Q: The target is a helix-turn-helix protein from Pseudomonas, possibly a single domain of it: MTPDEAIGIAIRQSRMAQRLAQEEIGASQSFVSDVERGKKSLTVQRLDAFAKTLGIQPSTLMIHAALISQPEMTIDELFETVRSELRRSCIDSQPPPSLAK

The starting binder is a 122-residue nanobody: EVQLVESGGGLVQPGRSLTLSCAASGFTIEYLVMGWYRQAPGKQRELVAAIYASRTKYADSVKGRFTISRDNAKNSIYLQMNSLRPEDTALYYCALQFIPVDIGSVDAVDYWGQGTQVTVSS

Computed backbone of the complex, before any changes:
Amino acid sequence: MTPDEAIGIAIRQSRMAQRLAQEEIGASQSFVSDVERGKKSLTVQRLDAFAKTLGIQPSTLMIHAALISQPEMTIDELFETVRSELRRSCIDSQPPPSLAK
Amino acid sequence: EVQLVESGGGLVQPGRSLTLSCAASGFTIEYLVMGWYRQAPGKQRELVAAIYASRTKYADSVKGRFTISRDNAKNSIYLQMNSLRPEDTALYYCALQFIPVDIGSVDAVDYWGQGTQVTVSS
């Protein structure tokens, strides 16, 4: 499954959970149909716009897509991975390393 | 329009078998959670079985007796119920859940069927 296919499924499922038609999520029906079928890639701005119309965070769509792509992975396993990766990259919660200077 | 239509319920004697079917329309079920829930009179609705990809989950009370399966070509799920007992008597609901989080929780279900009655009585 390609990333575009996974995010397309996540968008379709989120839209249907809210009882929204393809025409109701902020782009032409044909474009939304192509995105939902994985025929078009999304820019970050377009992903954010869809998420806003759906009333969810863009990260929610990405997490949903990740679960679709890796159905053997649980949500807890995914969150622990993301949490670990964020800790490795987040330095704003640590004192400056140059305290002896 | 999303619709889930259950069939296959009925009155059976203890120890017999039934197969429930749920046909889905308005979407494809391949990449989402499908499940069977049941509600006995005076009780809360509870999970019987759920299926997501190759994973299945069963209530302890039905393990070894009930089997959930999915046929993506028919956009349907099934519940094979063997060795039925009087305590299996309930209204059985087909359920759909888009996000595979908290699988088995009633609160996580996005769509319900109308239900099909199973009565196990001598």

Where do they meet?

A: The site spans target helix residues I9, R12, Q13, M16, A17, H64, L67 and I68, with loop residues including M1, R19, P71 and E72. All three binder CDR loops take part. Numbering is sequential along each chain and follows no antibody scheme. Every structure here is a computed model and every binding outcome a prediction drawn from it, not a measurement.

Q: How does the binder mutation Y52F change binding?

A: It is predicted to boost binding. In CDR2, Y52 hydrogen-bonds to the backbone of target L67 and rests against target P71. Phenylalanine, which lacks the hydroxyl, keeps only the P71 contact. The contacts don't explain the gain, though a less polar ring may be easier to bury. This candidate becomes the working design.

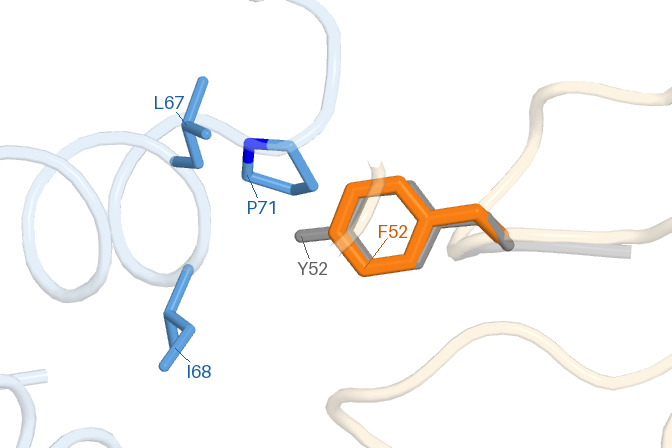
Binder mutation Y52F is shown with the old side chain in gray, the new one in orange, and target L67, I68 and P71 in blue. Throughout, dashed lines are the polar contacts of just the one model drawn; the text counts only contacts that most of the models share.

Q: Can F98T be regarded as beneficial?

A: No, it is predicted to be detrimental, so F98 stays. This CDR3 ring lies against target Q13, M16 and A17, whereas threonine cannot be placed reliably. It is probably too small to cover that face of the helix.

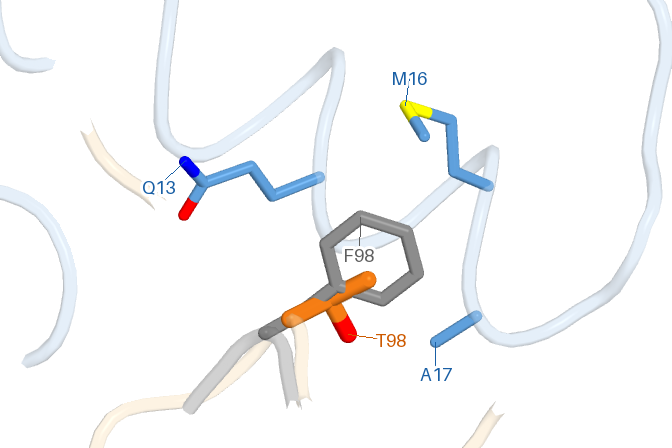
Binder mutation F98T is shown beside target Q13, M16 and A17.

Q: Is Y31H/F52Y/R55I bad news for binding?

A: Yes, predicted binding is far worse, and the candidate is dropped. In the working design, Y31 of CDR1 touches target M1, I9 and I68, F52 meets target P71, and R55 bonds to the backbone of P71 while touching target E72. None of the replacements has a dependable modeled position, and no single one can be blamed.

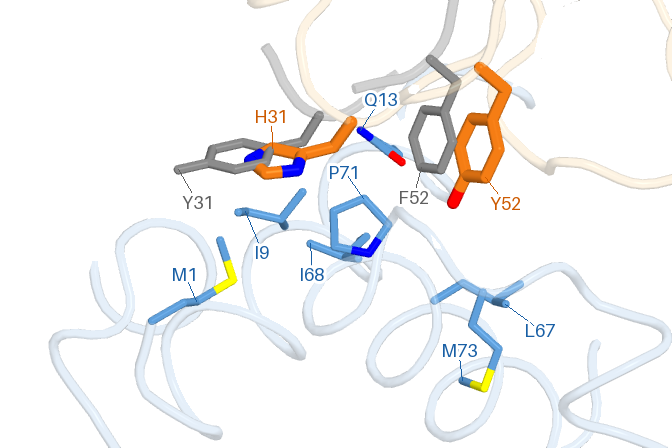
Binder mutations Y31H/F52Y are shown with target residues including M1, I9, L67, I68 and P71.

Q: How would you characterize the outcome of Y31Q?

A: Impaired binding is predicted, so Y31 remains. Glutamine keeps the backbone hydrogen bond to target Q13 and the contact with target I9, but loses target M1 and I68. The broad tyrosine ring seems better at bridging these nonpolar side chains. A new bond from binder R55 to the backbone of target E72 does not compensate.

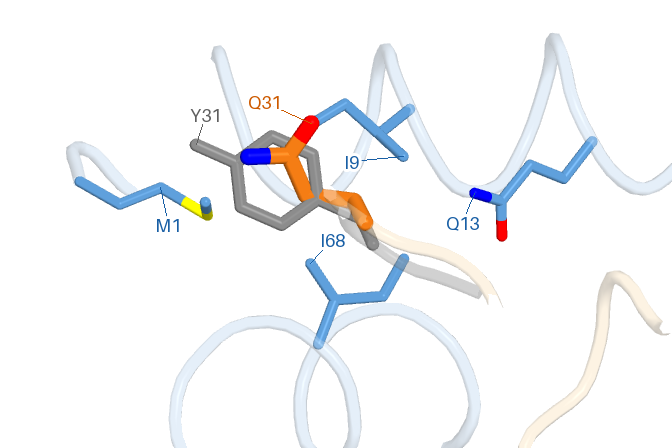
Binder mutation Y31Q is shown among target M1, I9, Q13 and I68.

Q: Does F52K/S54Y/F98K give a better, worse or equivalent binder?

A: A far worse one, by prediction, and it is set aside. Beforehand, F52 touches target P71, S54 hydrogen-bonds to target E72, and F98 covers target Q13, M16 and A17. Where the new side chains sit is uncertain. Putting charged lysines on two largely nonpolar patches is a plausible cost, though the mutations are not separated.

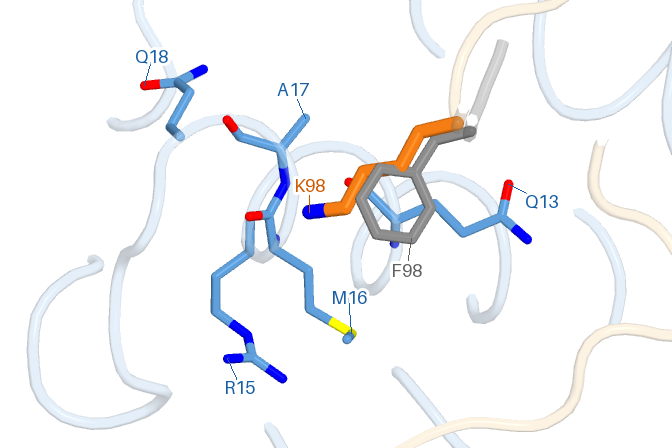
Binder mutation F98K is overlaid on the earlier design's pose, near target Q13, M16 and A17.

Q: What does F27M do to binding?

A: It leaves predicted binding about as is. In CDR1, F27 touches target M16, while flexible methionine also reaches target R12 and Q13. Touching more residues brings no clear advantage here, and the working design keeps F27.

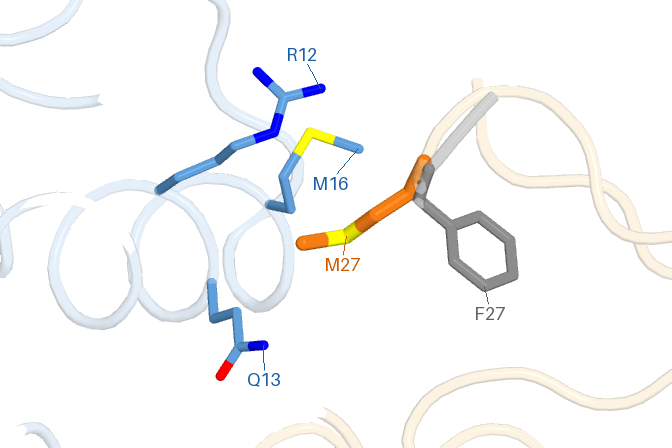
Binder mutation F27M is shown beside target R12, Q13 and M16.

Q: Is F27Y/L32K/Y111L beneficial for engaging the target?

A: No, it is predicted to be highly detrimental and is not kept. Before the change, F27 meets target M16, L32 grazes target Q13, and Y111 of CDR3 lies against target R19 and hydrogen-bonds to it. The replacements cannot be located with confidence. Leucine lacks tyrosine's ring and hydroxyl, and lysine adds a charge, but which change matters is unresolved.

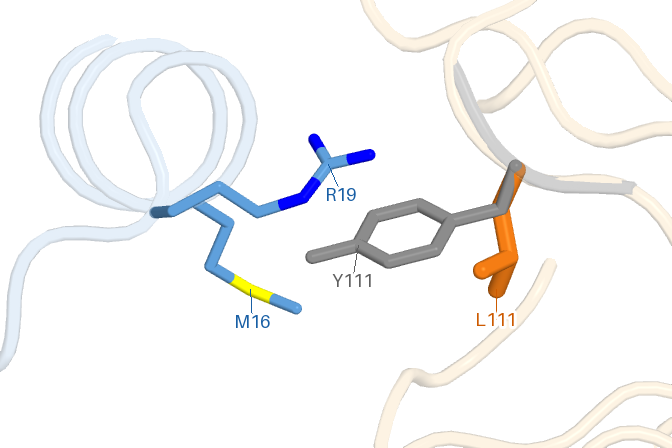
Binder mutation Y111L is overlaid on the earlier design's pose, beside target M16 and R19.

Q: Does L32A/F52L/V101A spell trouble for binding?

A: Yes, the predicted loss is large, and the working design stands. L32 brushes target Q13, F52 sits against target P71, and V101 of CDR3 meets target I75. The model gives no trustworthy placement for their substitutes. All three side chains shrink, so lost packing, at the interface or within the nanobody, may be responsible.

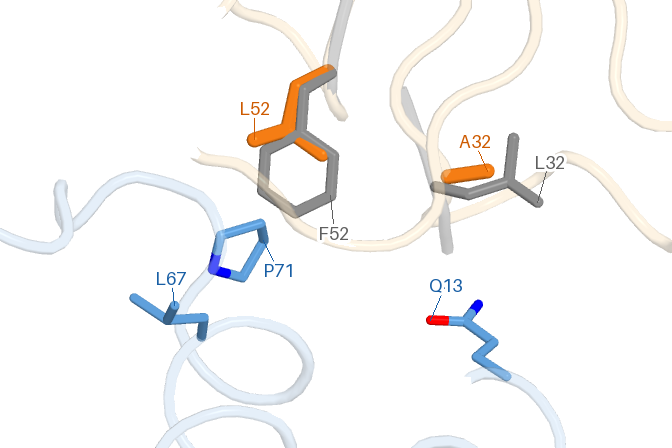
Binder mutations L32A/F52L are overlaid on the earlier design's pose, with target Q13, L67 and P71.

Q: What is the binding outcome of F27Y/A53R/F98W?

A: Improved binding is predicted. Y27 keeps target M16 and adds target R12. R53 retains alanine's contact with target P71 and gains a hydrogen bond to the backbone of target I68. W98 covers target Q13, M16 and A17 as before, with a larger ring. Elsewhere, binder F52 gains target L67, while binder D110 loses its backbone bond to target R19. Fuller packing and the new bond may both help, but no mutation earns the credit alone. All three enter the working design.

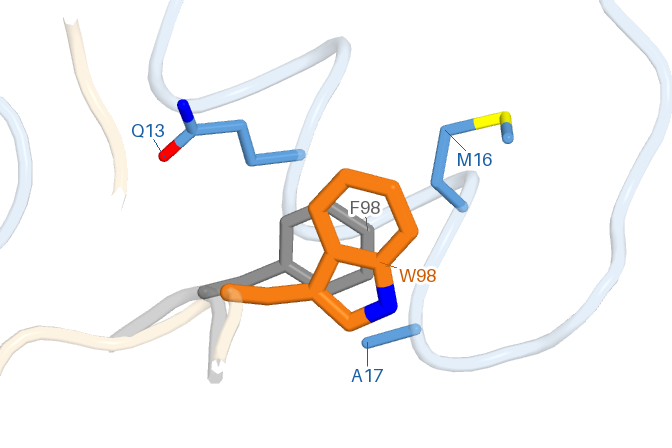
Binder mutation F98W is shown against target Q13, M16 and A17.

Q: Is L32A/R53A/W98L better, worse or equivalent?

A: Far worse in the prediction, so it is discarded. It shortens L32, which skims target Q13, removes the arginine bonded to target I68, and takes the large ring off target Q13, M16 and A17. The resulting arrangement is unclear, but weakening two parts of the interface together could explain the drop.

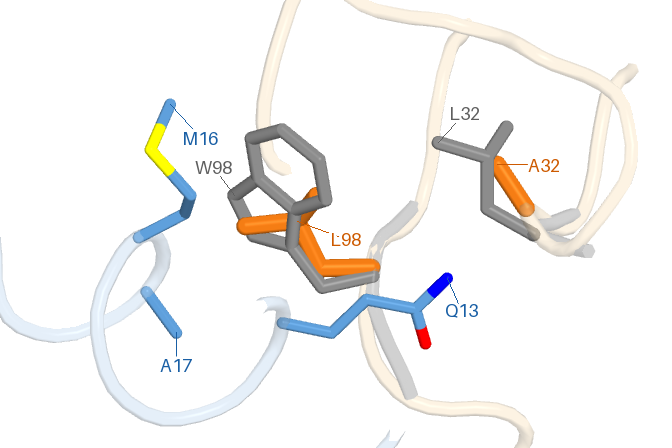
Binder mutations L32A/W98L are overlaid on the earlier design's pose, with target Q13, M16 and A17.

Q: How does F52W/S54K/R55Y change binding?

A: It sharply erodes predicted binding and is not carried forward. F52 nestles among target L67, I68 and P71, while S54 and R55 make only glancing contact with the target loop around P71. None of the new residues is reliably positioned. Tryptophan may be too bulky there, but its effect cannot be told apart from the others.

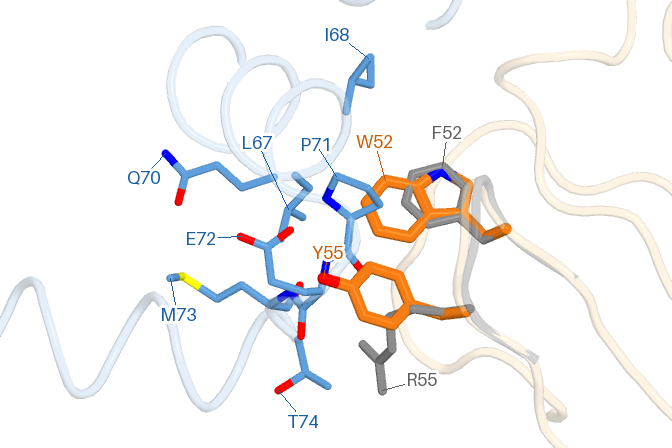
Binder mutations F52W/R55Y are overlaid on the earlier design's pose, near target L67, I68, P71, E72 and T74.

Q: Can Y27R be counted as beneficial?

A: No, it is predicted to be strongly detrimental, so Y27 stays. Tyrosine lies against target R12 and M16, while arginine's placement is uncertain. A positive charge may be repelled by R12 and suit M16 poorly, which fits the tolerance for uncharged phenylalanine, methionine and tyrosine here.

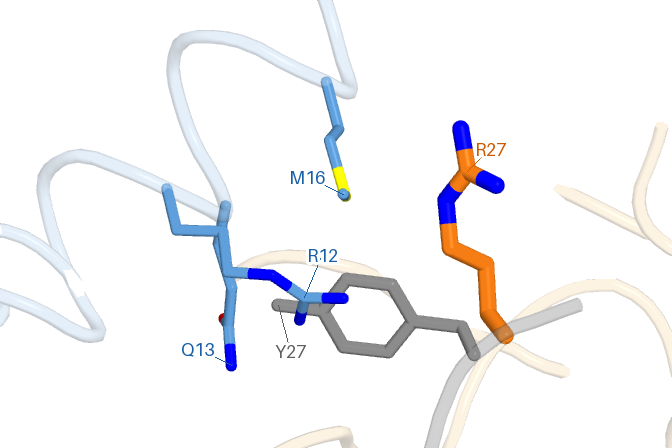
Binder mutation Y27R is shown beside target R12, Q13 and M16.

Q: Is W98N bad news for the binder?

A: Yes, binding is expected to weaken, and W98 is retained. Asparagine still touches target Q13 and A17 but loses target M16. Binder L32 gains contact with Q13, and binder D110 and Y111 gain hydrogen bonds to target R19 and M16 respectively, without making up the difference. As with threonine, a small polar side chain seems a poor substitute for a ring.

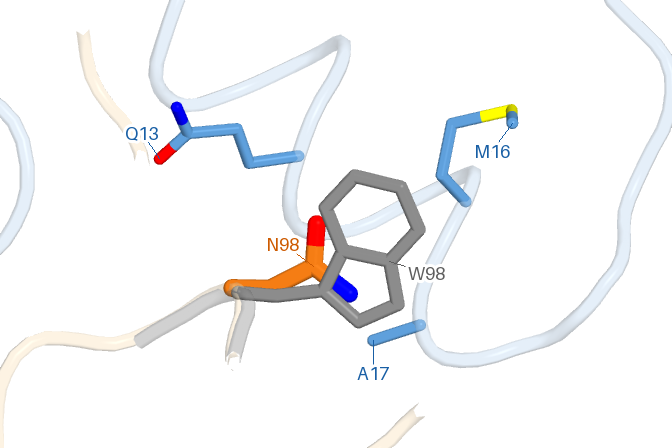
Binder mutation W98N is shown with target Q13, M16 and A17.

Q: How would you describe the outcome of S54R?

A: Predicted binding improves. Serine only grazes target P71, whereas arginine lies along target P71 and E72 and forms a salt bridge with E72. Its reach and charge probably suit this acidic spot. Elsewhere, binder W98 gains a backbone hydrogen bond to target Q13, binder I99 gains target A17, and binder F52 loses P71, so the benefit may not be purely local. S54R joins the working design.

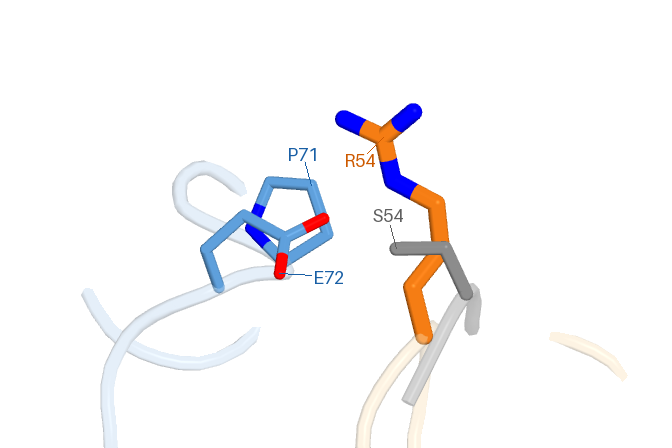
Binder mutation S54R is shown beside target P71 and E72.

Q: Does I99N make a better, worse or equivalent binder?

A: A worse one, according to the prediction, so I99 stays. This CDR3 isoleucine rests on target A17, while asparagine hardly reaches target A17 and H64. Binder W98 also loses its backbone bond to target Q13. A nonpolar side chain here may help seat the loop against the helix.

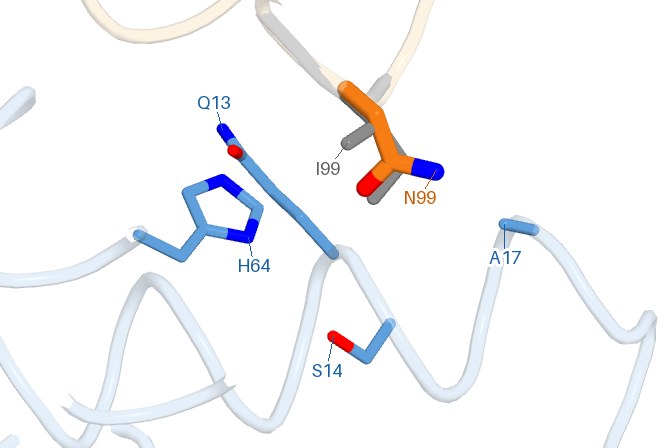
Binder mutation I99N is shown with target Q13, S14, A17 and H64.

Q: What does F52L alone do to binding?

A: It erodes predicted binding and is not adopted. Phenylalanine contacts target L67, whereas leucine meets target P71 instead. Binder R54 loses its packing against target E72, and binder W98 its backbone bond to target Q13. New contacts from binder L32, R53 and R55 to target Q13, S69 and P71 respectively do not offset this. The flat ring may hold CDR2 in a more favorable position.

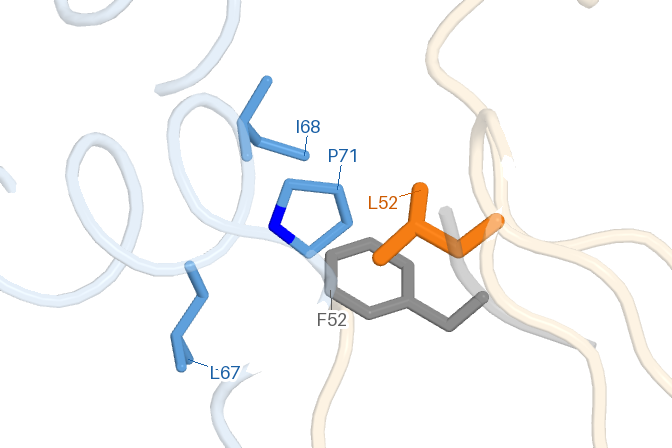
Binder mutation F52L is shown beside target L67, I68 and P71.

Q: Which design comes out best overall?

A: The one carrying F27Y/Y52F/A53R/S54R/F98W: EVQLVESGGGLVQPGRSLTLSCAASGYTIEYLVMGWYRQAPGKQRELVAAIFRRRTKYADSVKGRFTISRDNAKNSIYLQMNSLRPEDTALYYCALQWIPVDIGSVDAVDYWGQGTQVTVSS

Its predicted binding is far better than that of the starting nanobody, with moderate confidence in the modeled interface.

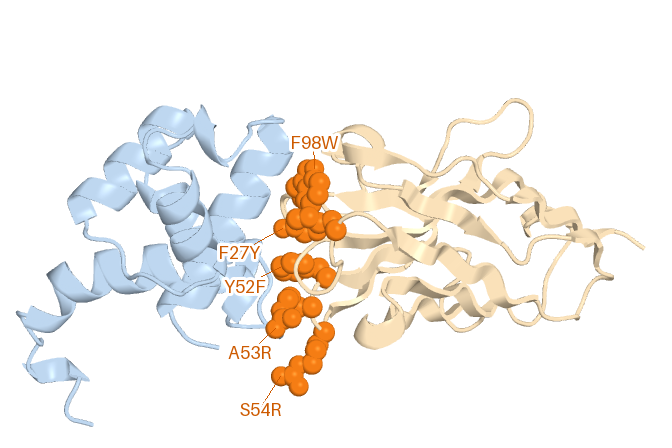
The whole final complex is shown with the target in pale blue, the binder in pale orange, and the side chains of F27Y/Y52F/A53R/S54R/F98W as orange spheres.

Q: What does this target want from a binder?

A: The predictions favor aromatic and nonpolar side chains against its helices. That means a large ring at binder position 98 over target Q13, M16 and A17, tyrosine at 31 across target M1, I9 and I68, and phenylalanine, ahead of tyrosine or leucine, at 52 beside target L67. Nonpolar I99 suits target A17, and position 27 accepts a sizable uncharged residue near target R12. Binder P100 touches target H64 and L67, though no candidate tests it.

Along the target loop, the predictions favor arginines in CDR2. The clearest case is R54, paired with target E72. R53 and R55 bond to the backbones of target I68 and E72, but neither is tested alone.

They disfavor small polar residues at binder position 98, asparagine at 99, glutamine at 31 and arginine at 27, along with combinations that shrink several contact residues at once.